The target was a HEPN domain-containing protein.

Target sequence: MNIEQCLEQGLLVKAKAELEKAKSSIEMARHKLELAEAEFDHGLFESAVISSYASMFHSARALLFKDGFKERSHFAVYVYVNEEYSARLERKYLNEFNSLRLQRHELMYGLERNAEVQESSADTTIKMAKGFLEAVKKMLQENNSKRKKTI

Starting binder sequence: SAAALAAAVAAALDEYASIIKEFRAELKKIKAAAGVDDDDDDVDDRNVDDVIFLVIKYTKGPKREYYKKLHQRYLQLQQFLLKHKNANDDDDDQ

Folding the sequences together gives this model.
Amino acid sequence: MNIEQCLEQGLLVKAKAELEKAKSSIEMARHKLELAEAEFDHGLFESAVISSYASMFHSARALLFKDGFKERSHFAVYVYVNEEYSARLERKYLNEFNSLRLQRHELMYGLERNAEVQESSADTTIKMAKGFLEAVKKMLQENNSKRKKTI
Amino acid sequence: SAAALAAAVAAALDEYASIIKEFRAELKKIKAAAGVDDDDDDVDDRNVDDVIFLVIKYTKGPKREYYKKLHQRYLQLQQFLLKHKNANDDDDDQ
Repeated sequence: MNIEQCLEQGLLVKAKAELEKAKSSIEMARHKLELAEAEFDHGLFESAVISSYASMFHSARALLFKDGFKERSHFAVYVYVNEEYSARLERKYLNEFNSLRLQRHELMYGLERNAEVQESSADTTIKMAKGFLEAVKKMLQENNSKRKKTI
Repeated sequence: SAAALAAAVAAALDEYASIIKEFRAELKKIKAAAGVDDDDDDVDDRNVDDVIFLVIKYTKGPKREYYKKLHQRYLQLQQFLLKHKNANDDDDDQ
């Protein structure tokens, strides 16, 4: 599924570009990251991973608001940033974002896993979410973020 | 063949949309039965992942197991559709 198909199915909606909503989304991403760090410090590693994903989601959502889109699925947000920002965001962040999106479904719905979320995994996830947030903040400051044309 | 792949992608897109409609319809039933006044009353405008979460959270027994299986199929279709996101475009490595 690509961006055009997401639009056709209503999973993305074209909207007016909203720089103030982009800024608010970044602030929410920062808040979720702070929550993840607090959860980690209290040994709540599953919760820390969920909050770290929420930080990455709101970071990515800021790019949608800047570009004049509103999402109707988490999958559509990944499709959008992976297609439009693959040259400008490190592949490790995009891969982590999609991996955590899938892992979130397992954690939220009580699906069986081989092992509990480990401390080192939660720590890595928090660091990845922080790096992703900083990368997105930098792009929002540049003013010349141009959407790649699609055929 | 390219024609066979395009047909499979089209069928997957249709099944994916149908699953989303089914989850939205179930959430509407849950809300009507509960009489809940929610911040987001328009189920058709809600984020699909939130709809799925709420349906699974508020169903029980065999009905919950049905929606868990439907959710697994939804995720399988996502992976297929992501892998073949440009069925008409041979060089997309994104």

Every structure and outcome here is a model's prediction, not an experimental result.

Round 1 changed the binder's K to E at position 68 and K to M at position 85. Due to these changes, the predicted interaction was badly undermined. Binder K68, in helix 3, had made no steady contact, while loop residue K85 had rested against target M1. The variant could not be placed reliably, so neither change could be singled out.

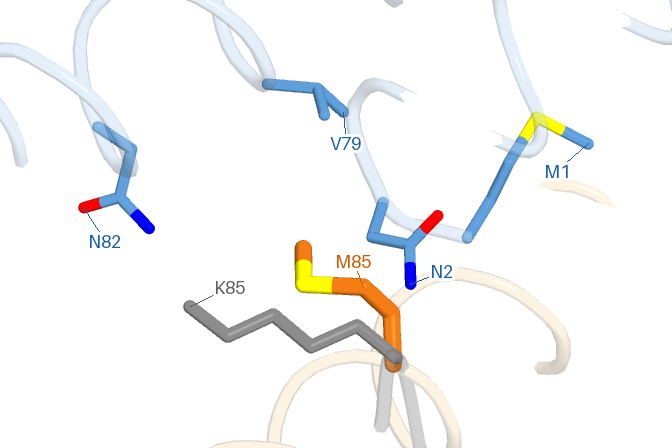
K to M at position 85 near target M1, N2, V79 and N82, with the old side chain gray, the new orange and target residues blue. Here and below, any dashes link polar atoms that lie close in one sampled model; a bond that most other predictions lack is treated as absent in the text.

Looking at round 2, Q to L at position 79 and Q to S at position 94, the predicted binding verdict was about neutral. Leucine in helix 3 only grazed target L102, as glutamine had, and the binder's last residue still found no steady partner. The starting design was retained.

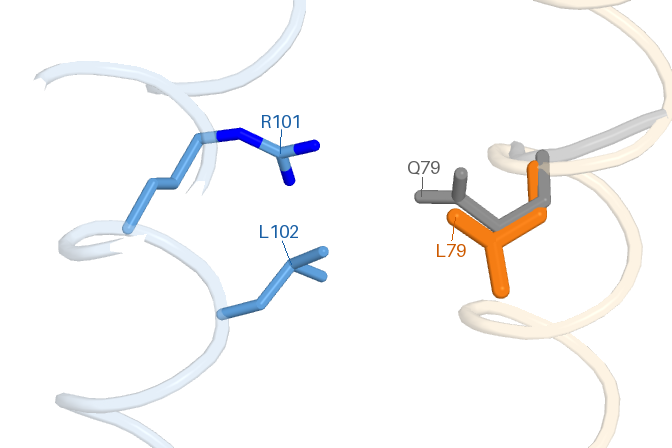
Q to L at position 79, with target R101 and L102.

Round 3's variant carried D to I at position 44, D to H at 45, I to V at 56 and L to F at 82. Its predicted affinity was far lower than the starting design's. Histidine in the binder's loop replaced a salt bridge to target R72 with a hydrogen bond, a possible cost. Phenylalanine kept leucine's contacts with target F75 and Y78, and valine settled against target Y109.

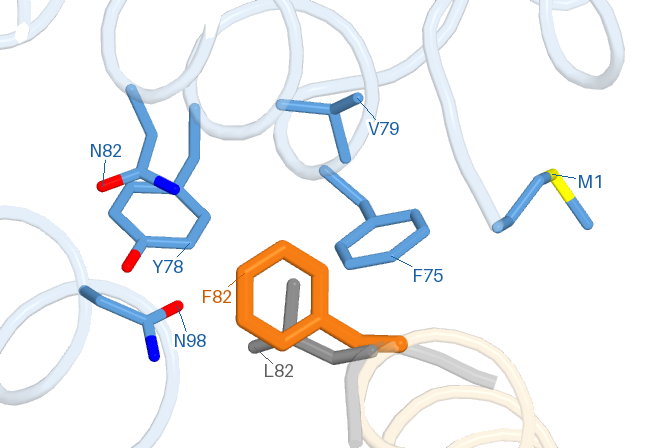
L to F at position 82, with target F75, Y78 and V79.

Were the binder to take on round 4's Q to L at position 78 and K to L at position 85, the predicted result would be a large loss of binding. Binder Q78, in helix 3, had lain against target F75 and hydrogen-bonded to target R101. Leucine's side chain cannot make that bond, though no dependable complex emerged to show the consequences.

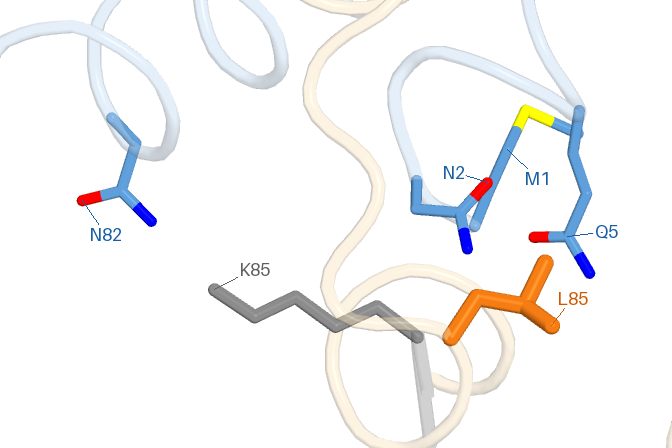
K to L at position 85, overlaid on the earlier pose, with target M1 and N2.

Due to round 5's lone change, K to G at position 85, the modelled interaction was severely weakened. Glycine only brushed target M1 and Q5, and binder L13 lost its backbone hydrogen bond to target Q9. Glycine may have left this loop too flexible.

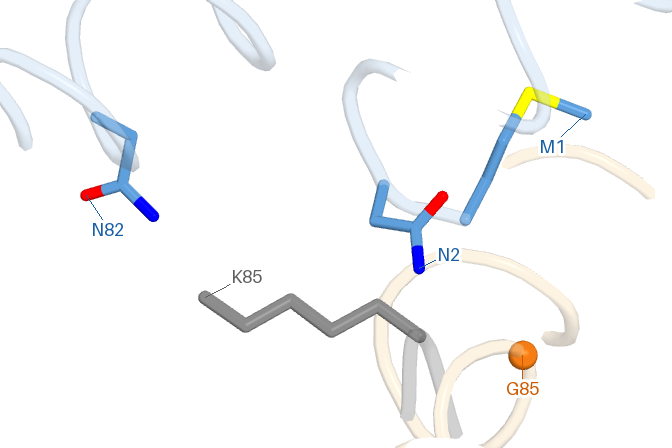
K to G at position 85, with target M1, N2 and N82.

For round 6, N to L at position 47 and H to K at position 71, the computed verdict was unfavorable. The binder sat differently: position 47 left target R72 and S73, while position 71 exchanged target H105 and Y109 for M108. A long, positive side chain may have been a poor partner for target H105, but neither change was tested alone.

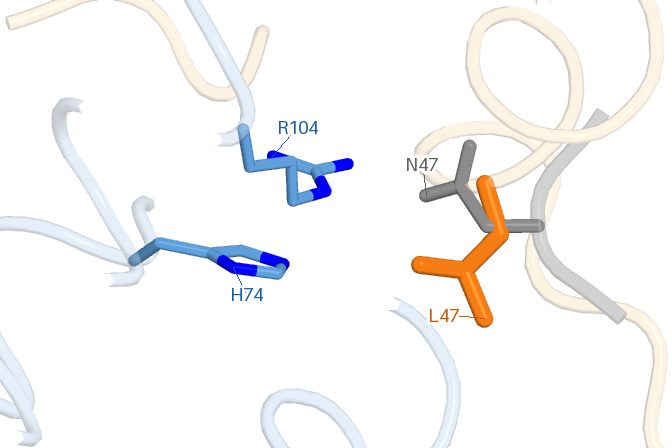
N to L at position 47, with the old binder overlaid on the new pose, near target H74 and R104.

Round 7's variant, Q to I at position 78, had far lower predicted affinity than the best design so far. It yielded no trustworthy placement to inspect. Isoleucine is branched and nonpolar, so the result suggested that glutamine's shape, or its hydrogen bond to target R101, mattered.

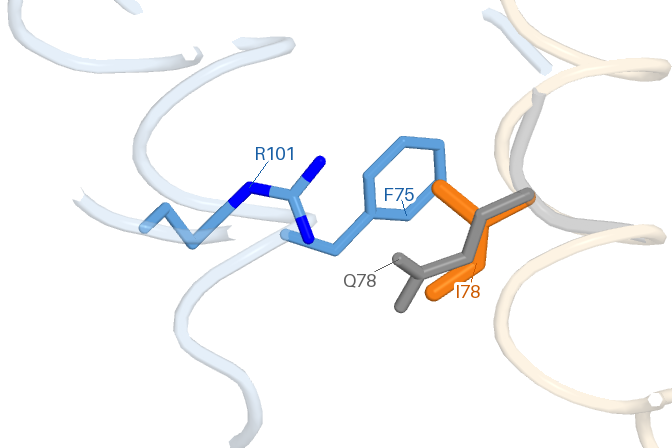
Q to I at position 78, overlaid on the earlier pose, with target F75 and R101.

When the binder took on K to R at position 68 and L to W at position 81 in round 8, the result was a large predicted loss of binding. Arginine gained a salt bridge to target E112, and tryptophan reached target F75. However, the backbone-to-backbone hydrogen bond between binder position 81 and target M1 vanished. The bulky ring may have displaced this end of helix 3.

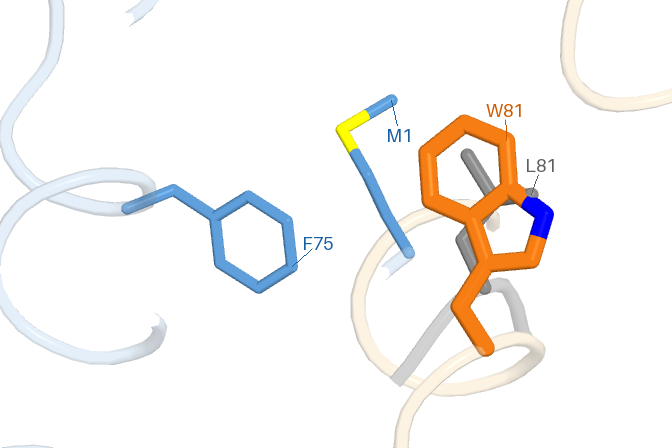
L to W at position 81, with target M1 and F75.

Due to R to P at position 46 and K to F at position 85 in round 9, the predicted interaction was greatly undermined. Binder R46 had only skimmed target R72, and binder K85 had leaned on target M1. With no reliable new arrangement, the contacts left the cause open. The starting design remained the best design so far.

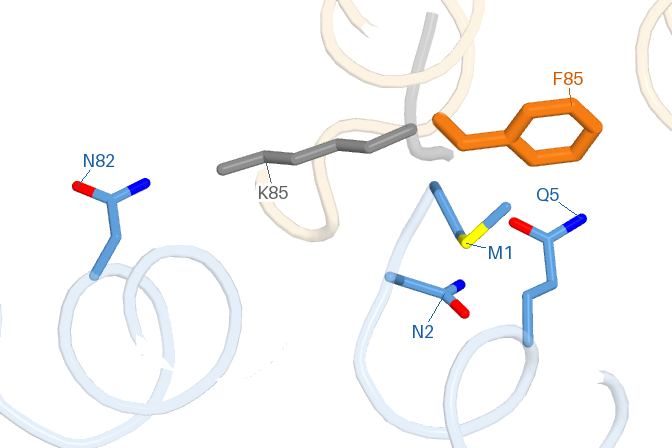
K to F at position 85, with target M1, N2, Q5 and N82.

Looking at round 10, H to D at position 71, the predicted binding verdict was favorable. Aspartate kept the hydrogen bond to target H105 and added one to target Y109. Binder F53 also gained contact with target R104 and H105, and binder K68 with target Y109. A compact hydrogen-bond acceptor apparently suited this pair of polar rings. The change was carried forward.

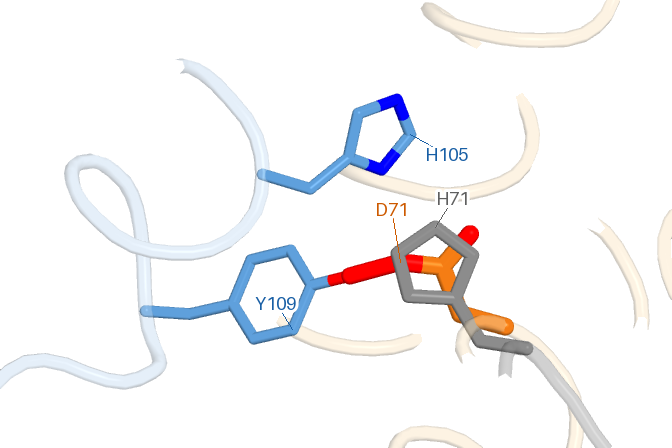
H to D at position 71, with target H105 and Y109.

Round 11's variant combined L to A at position 13, D to Y at 45, F to V at 53 and L to Y at 82. Its predicted affinity was lower than the round 10 design's. In helix 2, phenylalanine had spanned target R104, H105, M108 and Y109, whereas valine reached only M108. Alanine lost the backbone bond to target Q9. These losses perhaps outweighed gains such as binder Y82's hydrogen bond to target N82.

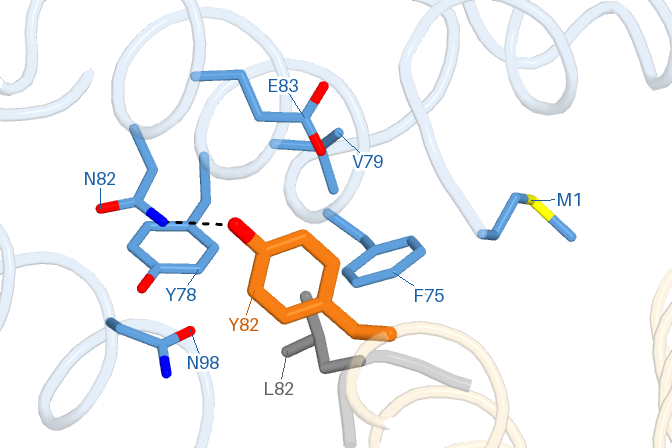
L to Y at position 82, with target F75, Y78, V79 and N82.

Giving the binder Y to H at position 16 and Q to E at position 79 in round 12 improved predicted binding. Histidine, in helix 1, stayed against target M1 and traded contact with target L11 for a hydrogen bond to target Q9. Glutamate sat more firmly against target L102 and formed a salt bridge with target R101, which neutral glutamine could not. Either change may have helped, and both were kept.

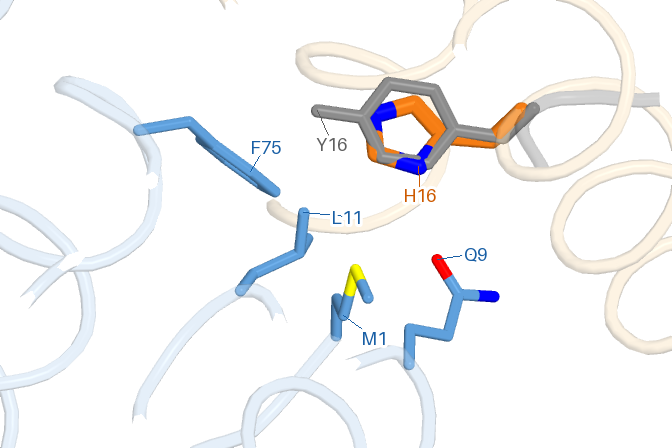
Y to H at position 16, with target M1, Q9, L11 and F75.

Round 13 brought L to I at position 13, D to K at 45, N to D at 47 and K to P at 85. Due to this set, the predicted interaction was reinforced. Isoleucine lay against target M1 and Q9, and proline exchanged contact with target M1 for a backbone hydrogen bond to target N2, perhaps stiffening the loop. Yet binder positions 45 and 47 both loosened their hold on target R72, so the contacts explained the gain only partly. All four changes were carried forward.

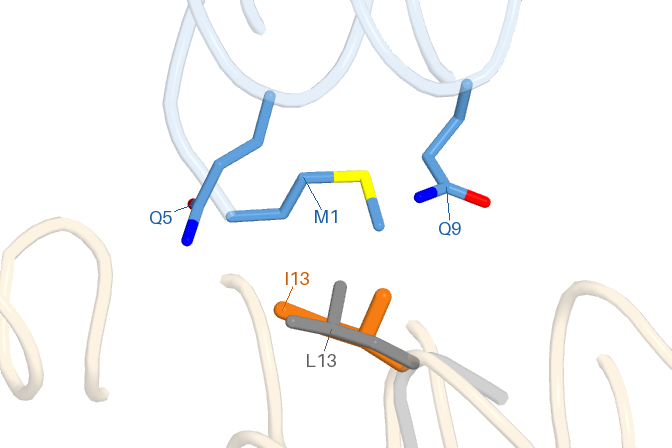
L to I at position 13, with target M1, Q5 and Q9.

For round 14, D to S at position 71, L to Y at 81, P to L at 85 and N to L at 86, the computed verdict against the best design so far was strongly unfavorable. Each change cost a hydrogen bond: serine lost the one to target Y109, tyrosine the backbone bond to target M1, and the leucines those to target N2. Their individual shares were unknown.

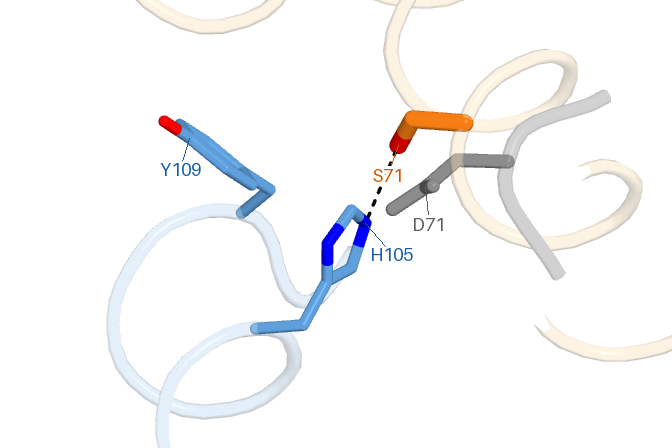
D to S at position 71, with target H105 and Y109.

Round 15's variant carried D to E at position 50, F to H at 53, L to Y at 81 and L to F at 82. Its predicted affinity was far lower. Histidine hydrogen-bonded to target Y109 but gave up target R104 and H105. Tyrosine nearly lost touch with target M1, again suggesting that a large ring at binder position 81 disturbed the backbone pairing.

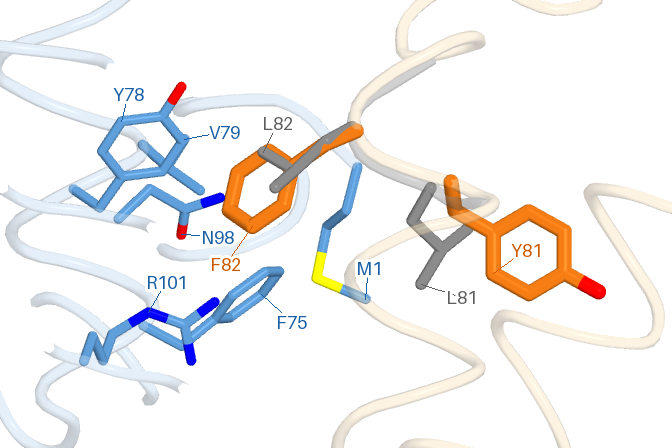
L to F at position 82 and L to Y at position 81, with target M1, F75, Y78 and V79.

Were the binder to adopt round 16's L to H at position 75 and L to E at position 81, the expected result would be a loss of binding. Glutamate preserved the backbone bond to target M1. Histidine kept target L102 but lost target H105, while binder F53 lost target R104 and H105, and binder D71 its bond to target Y109. A polar ring at position 75 may have unsettled this patch.

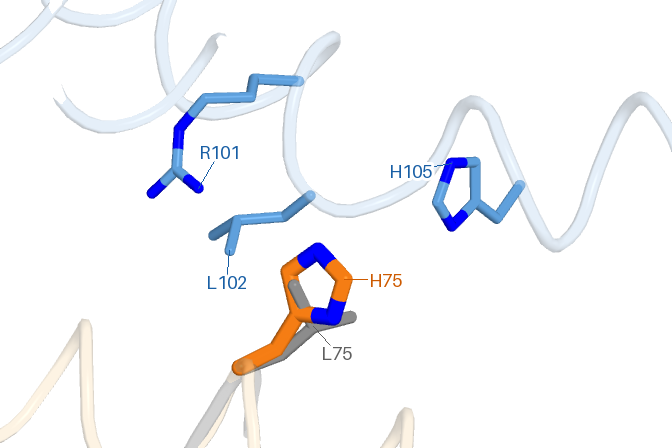
L to H at position 75, with target R101, L102 and H105.

The best design overall came from round 13 and was predicted to bind far better than the start, with a confidently modelled interface. Its new residues were I13, H16, K45, D47, D71, E79 and P85.

Final binder sequence: SAAALAAAVAAAIDEHASIIKEFRAELKKIKAAAGVDDDDDDVDKRDVDDVIFLVIKYTKGPKREYYKKLDQRYLQLQEFLLKHPNANDDDDDQ

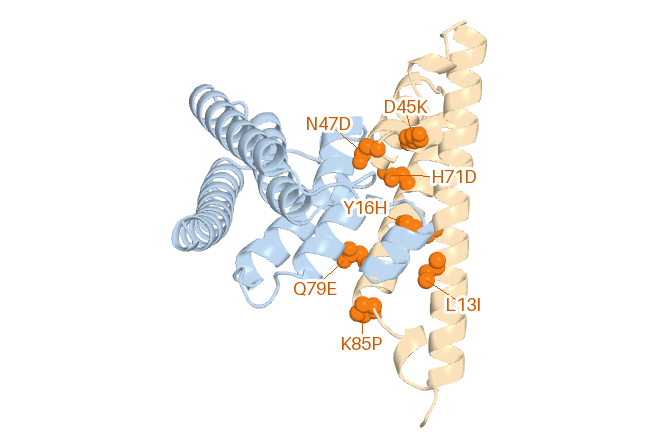
The whole final complex, with the target pale blue, the binder pale orange and side chains that differ from the start as orange spheres.

The predictions favor a binder whose helix 3 offers well-placed polar groups: D71 for target H105 and Y109, Q78 for target R101, and E79 for target R101 and N98. Single changes supported the first two. Around these, they favor nonpolar packing, with binder F53 across target R104, H105, M108 and Y109, binder L75 against target L102 and H105, and binder L82 against target F75 and Y78. In helix 2, binder V48 pairs its backbone with target R72, and acidic D49 meets target R104. Near the target's N terminus, the favored binder residues are I13, H16 and L81, with P85 and N86 hydrogen-bonding to target N2.

The predictions disfavor isoleucine at binder position 78 and glycine at 85. Less certainly, because these came with other changes, they also disfavor aromatic rings at 81 or 82, smaller side chains at 53, histidine at 75, lysine or serine at 71, and methionine, leucine or phenylalanine at 85.